Biochemist: A phenylalanine on a loop marks this site on the ricin B-type lectin domain of calcium up-regulated protein E, from Dictyostelium discoideum.

The target sequence is: KPKYSFAAKSLFKGSNNITPYYLSTSNTFQCVASESIQTWLLSDDGHIFTSSGNFVLDVSSGGYFVELVQLNSNSKTQIWTIDTTNNKIQNQGNGKYLDIDNLNIYVAPLNGNATQQWTTF

The starting minibinder, of 90 residues, is: MYLLITIELKNLKDVNDVIKAIEKEKKKEKNKDLDIKISEVKGKIIKVVVYTDKLSEKEAWEQYSKFRDAIFPFVPGKGVIKQKNMNPEN

Predicted complex (target, then binder):
Amino acid sequence: KPKYSFAAKSLFKGSNNITPYYLSTSNTFQCVASESIQTWLLSDDGHIFTSSGNFVLDVSSGGYFVELVQLNSNSKTQIWTIDTTNNKIQNQGNGKYLDIDNLNIYVAPLNGNATQQWTTF
Amino acid sequence: MYLLITIELKNLKDVNDVIKAIEKEKKKEKNKDLDIKISEVKGKIIKVVVYTDKLSEKEAWEQYSKFRDAIFPFVPGKGVIKQKNMNPEN
């Protein structure tokens, strides 16, 4: 099954208005907005895998935070749409958008903030 | 796992609601191997220590994730939750 490698850069620059932040991992189960760029793998069906291929992005059981879990092909919260026209990454299970709060990666309803603006490359 | 969770609220009047939510979730977890303790309440800031040396990394994360999700509804629009790994390197 083909996978496409990508990195996701946030428009959010932190308080210094200079430092770029990327979608990255902080540990086996946790994502973070980090100055360190990290690649991910996008599958045809919308799963976003870690570079190892071992884990996928999902939303926590309460529906707020993004975390890394094993693939579950029956789970709609593991399916994401990368919208390169609007620079959004949207969860298909709950309709919320990838976002940053204090460098944590979570999902939130659409807002106007730079923390929901992602360029993928 | 050894985490410091800092909850920083916009209004003092919300502090007690968040404390009650934490204590409620802490009671649900008291027979589990994840120790949750409010370590400081100073004005609009609530600090919580989450500790375990008895769970695998996956089990600890799963329990912490459920706790974090349970208290988060009391925070959106009212403040933020920060989390910091407190483990020393040695």

Structural biologist: The structures and binding effects here are all computed, so they are plausible guesses rather than measurements.

Biochemist: How would you categorise D69V/P73V in the binder: affinity-enhancing, reducing or neutral?

Structural biologist: Affinity-reducing, by prediction. On the binder's second helix, D69 hydrogen-bonds to target S60 and the backbone of S61 and G62, while P73 rests against target Y64. Valine's side chain cannot make those bonds, which may be why the variant has no reliable placement.

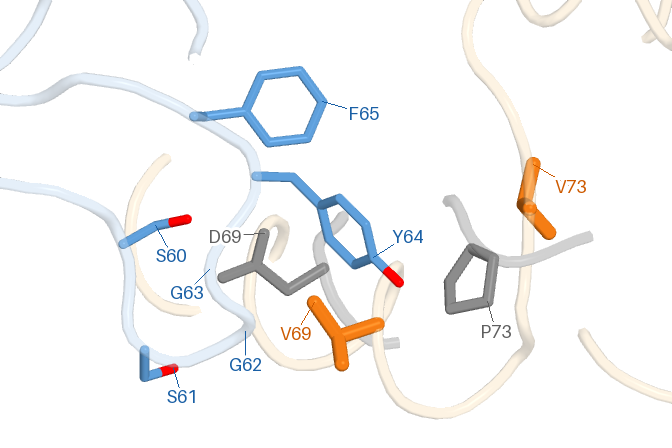
D69V/P73V overlaid on the earlier pose by target S60 to F65, with old side chains gray, new ones orange and target residues blue. In every panel, a dashed line is a polar contact in that particular model; the text goes by what most predictions agree on, which may be fewer bonds.

Biochemist: True or false: D69Y/F72Y/K82N binds about as well as the start.

Structural biologist: False; it is predicted to bind worse, and its position is uncertain. Besides D69, it alters F72, which lies against target Y64 and F65, and K82, which meets target N102. Tyrosine may be too bulky at 69, but the changes cannot be separated.

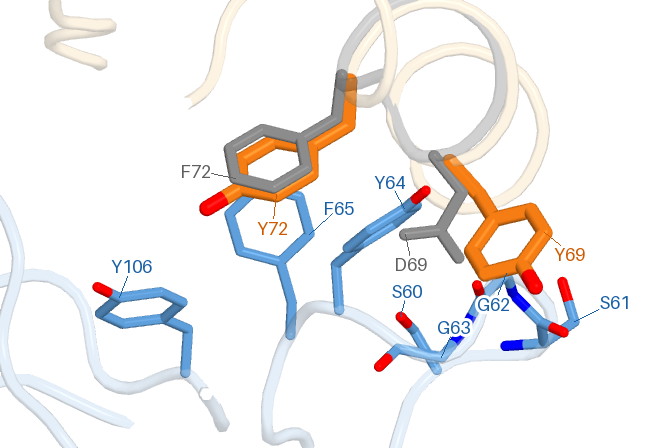
D69Y/F72Y overlaid on the earlier pose, with target S60 to F65 and Y106.

Biochemist: P76L: good idea or bad idea for binding?

Structural biologist: Good idea; predicted affinity rises. The proline in this binder loop has no lasting contact, whereas leucine reaches target D101 and Y106, probably covering more surface. This becomes the best design so far.

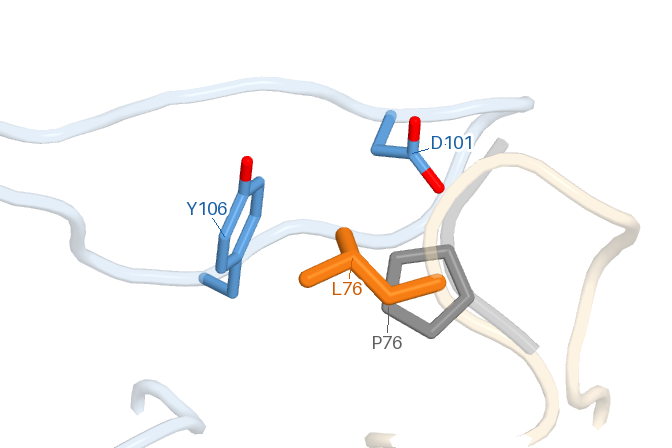
P76L by target D101 and Y106, with the old binder overlaid on the new pose.

Biochemist: On top of that, which category fits W61K?

Structural biologist: Affinity-reducing, as modelled. On helix 2, W61 lies against target T28 and F29, while lysine finds no steady partner. Hydrogen bonds appear elsewhere, but binder S65 loses its bond to target E67. Losing the large ring probably costs useful packing.

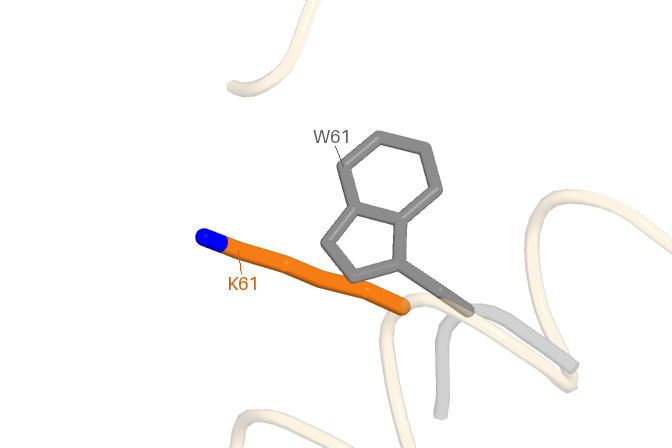
W61K, with the old binder overlaid on the new pose.

Biochemist: Suppose I claim G79L/N85T binds about like the best design so far.

Structural biologist: False; computed binding is weaker. On binder strand 4, G79 makes a backbone hydrogen bond to target N104. Leucine loses it and only grazes target D101, suggesting a side chain fits poorly here. T85 also gives up faint contacts with target N27 and T28.

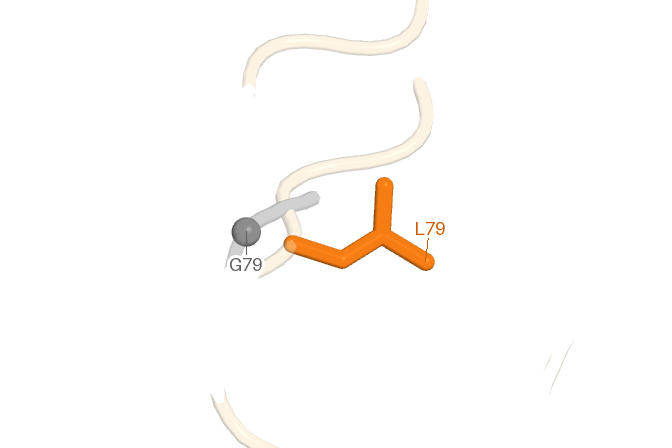
G79L, with the old binder overlaid on the new pose.

Biochemist: Is W61K/Q83S/N85L a good idea or a bad one?

Structural biologist: Good; predicted affinity rises sharply, and all three are carried forward. Q83 hydrogen-bonds to target T28, whereas S83 bonds to target N27 and Q30. L85 replaces a glancing contact with packing against target F29, which binder K61 and L3 also touch, and binder R68 bonds to that residue's backbone. A small serine and a greasy leucine may help the binder close around the ring. Since W61K alone fares worse, the gain probably depends on the strand changes.

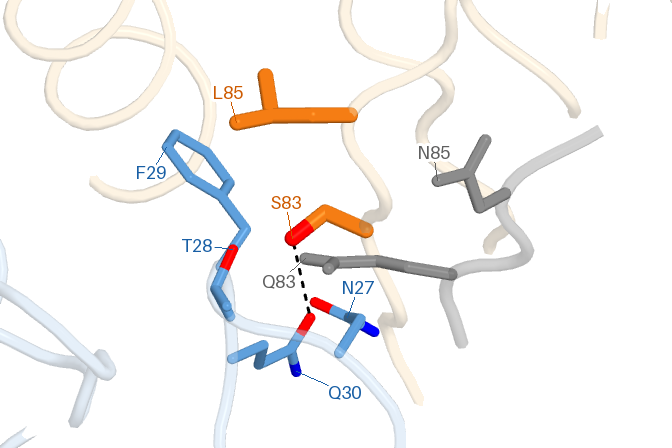
Q83S/N85L with target N27, T28, F29 and Q30.

Biochemist: Categorise E62R/D69P/L76Y.

Structural biologist: Strongly affinity-reducing in the prediction, with no dependable pose. E62 only brushes target S61, and L76 covers target D101 and Y106. D69 now bonds to target S60 and the backbone of G63, Y64 and F65. Proline cannot do that and tends to break helices, making it the main suspect.

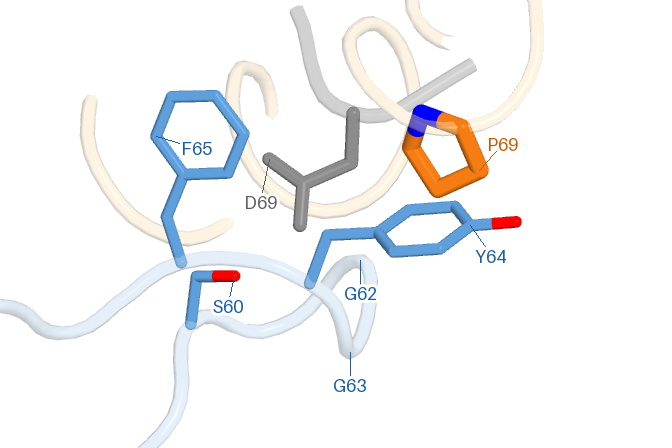
D69P overlaid on the earlier pose, with target S60 and G62 to F65.

Biochemist: S65K/S83F and the best design so far bind about equally. True?

Structural biologist: False; it is expected to bind far worse. S65 touches target F29 and bonds to the backbone of target S61; lysine instead forms a salt bridge with target E67. F83 keeps its backbone bonds and lies against target F29, Q30 and F65. Yet binder L3 and R68 both lose target F29, perhaps pushed away by the added bulk.

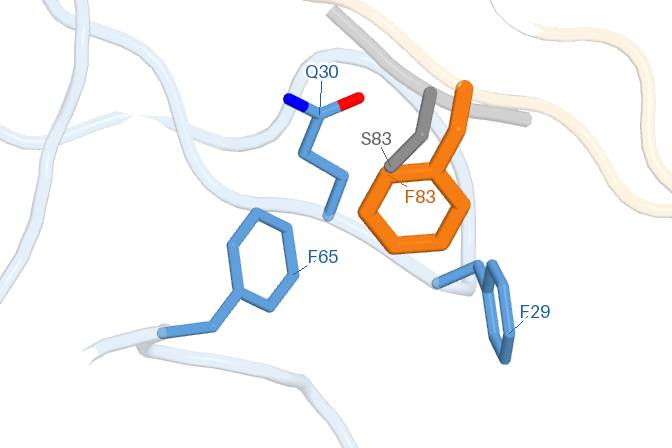
S83F with target F29, Q30 and F65.

Biochemist: And S65K/D69W, good or bad?

Structural biologist: Bad; predicted binding drops steeply, and no clear pose emerges. Both original residues are small and hydrogen-bond to the target loop running from S60 to F65. Lysine and tryptophan probably cannot fit as closely.

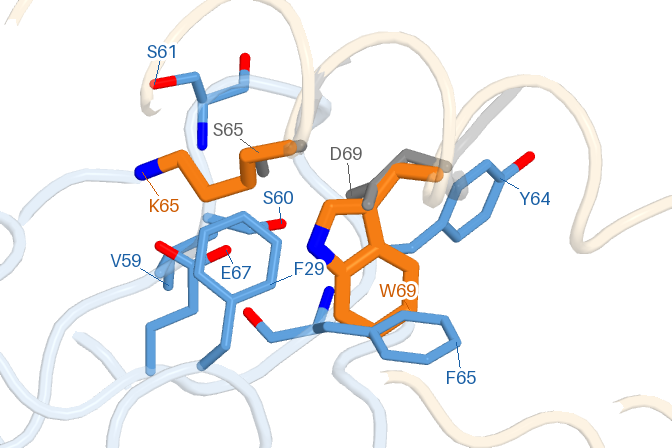
S65K/D69W overlaid on the earlier pose, near target F29, S60, S61, Y64, F65 and E67.

Biochemist: Does L76K/S83W enhance affinity, reduce it or leave it alone?

Structural biologist: It greatly reduces modelled affinity. K76 still meets target D101 and Y106, as leucine does. W83 leans on target Q30, F65 and E67 but loses the bond to target N27. Binder L3 and R68 again leave target F29, which suggests crowding at 83, although lysine may contribute.

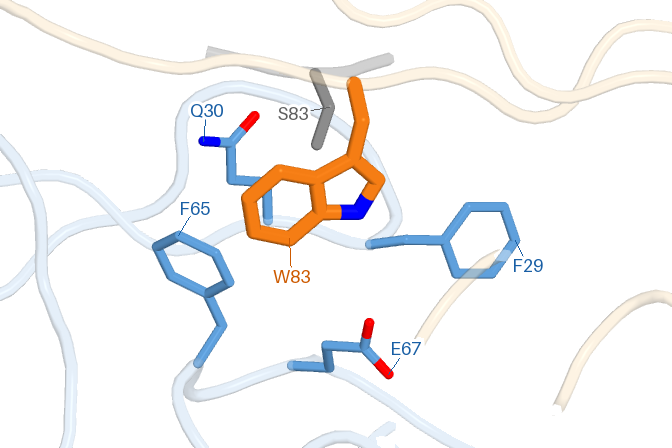
S83W with target F29, Q30, F65 and E67.

Biochemist: True or false: E62A/L76A/K82L leaves binding about the same.

Structural biologist: False; predicted binding is far worse. Binder positions 62 and 82 hardly touch the target before or after. Alanine at 76, however, loses target Y106 and only skims D101, so the shortened side chain is the likeliest cause.

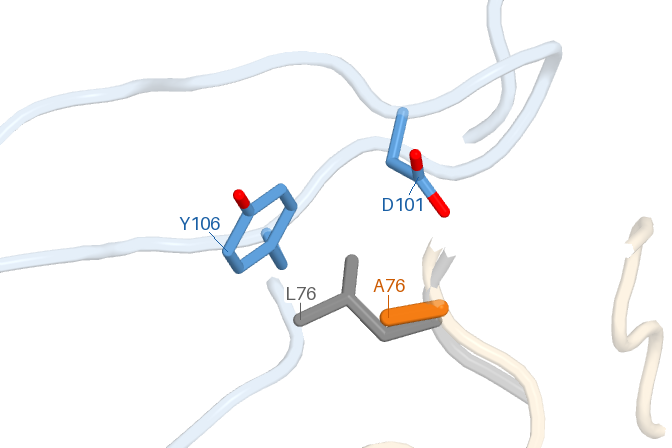
L76A with target D101 and Y106.

Biochemist: L76Y/I81V: good idea or bad?

Structural biologist: Good idea; computed affinity rises, and this becomes the best design so far. The contacts don't explain why. Y76 still meets target D101 and Y106, and V81 keeps isoleucine's backbone bonds to target Q30 and N104 and its packing against F65. An aromatic ring may suit target Y106, but neither change is tested alone.

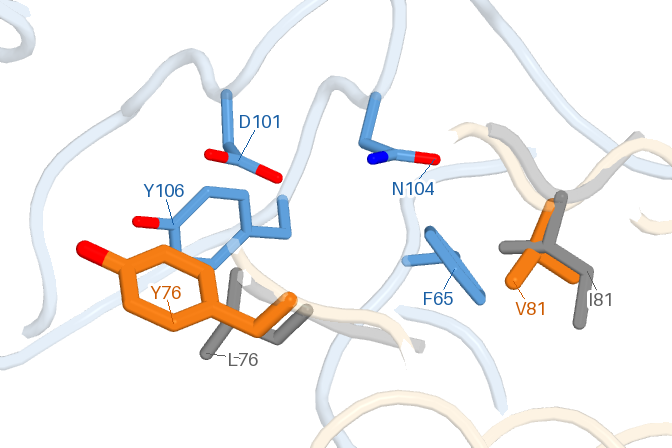
L76Y/I81V with target F65, D101, N104 and Y106.

Biochemist: Which category for F72M?

Structural biologist: Affinity-reducing, by prediction. F72 spans target Y64, F65, N104 and Y106. Methionine keeps only Y64 and F65, and binder P73 loses target Y64. A broad, rigid ring seems to fill this aromatic patch better than a flexible chain.

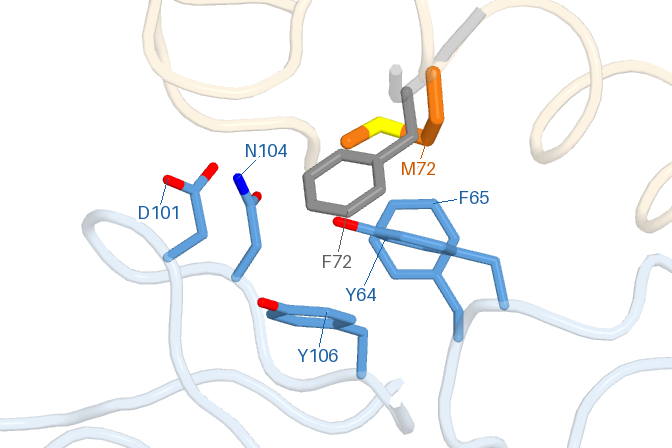
F72M with target Y64, F65, D101, N104 and Y106.

Biochemist: My claim is that K61A/D69Q/G79Q roughly matches the best design so far.

Structural biologist: False; it is predicted to bind far worse and cannot be placed reliably. It alters K61 beside target F29, D69 at the target's S60 loop, and G79 beside target N104. Any of these could contribute.

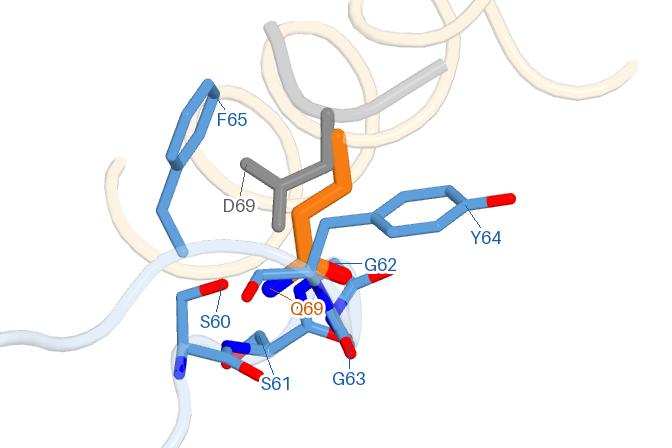
D69Q overlaid on the earlier pose, with target S60 to F65.

Biochemist: Would K42S/S65K/L85N be good or bad for binding?

Structural biologist: Bad; expected binding falls a long way. Position 42, on strand 2, has no steady target contact either way. K65 again trades serine's contacts for a salt bridge with target E67, while N85 loses leucine's hold on target F29, as does binder L3. The charge pair apparently cannot repay the lost packing.

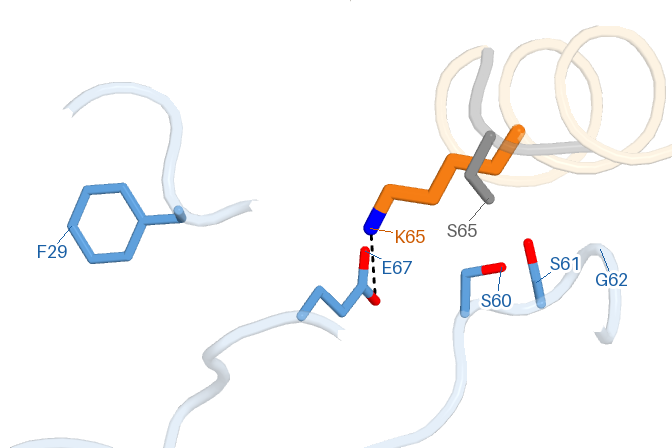
S65K with target F29, S60, S61, G62 and E67.

Biochemist: How would you categorise D69Q alone?

Structural biologist: Strongly affinity-reducing, as predicted, with no trustworthy pose. Aspartate's short, charged side chain suits hydrogen bonds from target S60 and the backbone of G63, Y64 and F65. Glutamine is longer and neutral, so polarity alone seems insufficient.

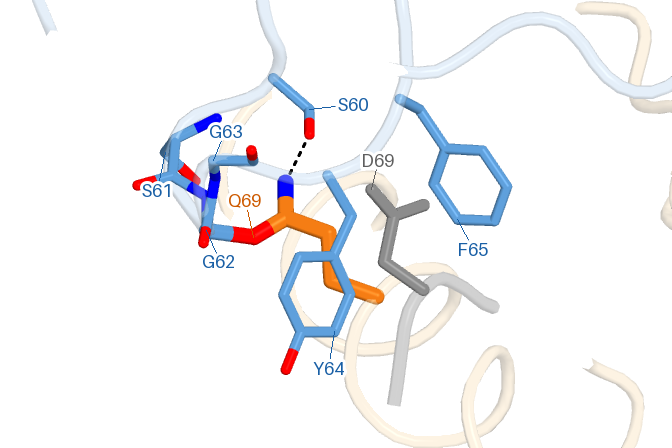
D69Q with target S60 to F65.

Biochemist: Which design comes out best overall?

Structural biologist: The one carrying W61K/P76Y/I81V/Q83S/N85L, which has a confidently modelled interface and is predicted to bind far better than the start.

Its sequence is: MYLLITIELKNLKDVNDVIKAIEKEKKKEKNKDLDIKISEVKGKIIKVVVYTDKLSEKEAKEQYSKFRDAIFPFVYGKGVVKSKLMNPEN

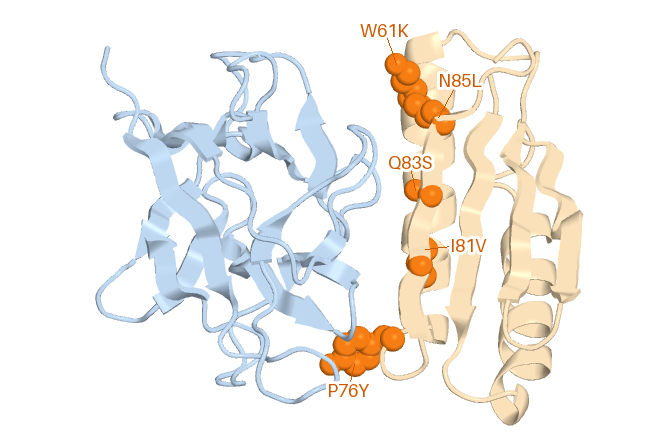
The final complex, with the target pale blue, the binder pale orange and side chains that differ from the start as orange spheres.

Biochemist: So what does this target want from a binder?

Structural biologist: On helix 2, the predictions favor aspartate at 69, bonding into the target's S60 to F65 loop, and phenylalanine at 72, against target Y64, F65 and Y106. Binder position 76 does well with leucine or tyrosine over target D101 and Y106. Strand 4 makes backbone bonds to target N104 and Q30, with glycine at 79, valine at 81 and serine at 83. Leucine at 85 joins binder L3, K61, S65 and R68 around target F29.

The predictions argue against replacing D69 or removing the ring at 72. Less certainly, because the changes come in groups, they disfavor alanine at 76, larger residues at 79, aromatics at 83 and lysine at 65. New contacts, even a salt bridge, appear a poor trade when the binder loosens around target F29.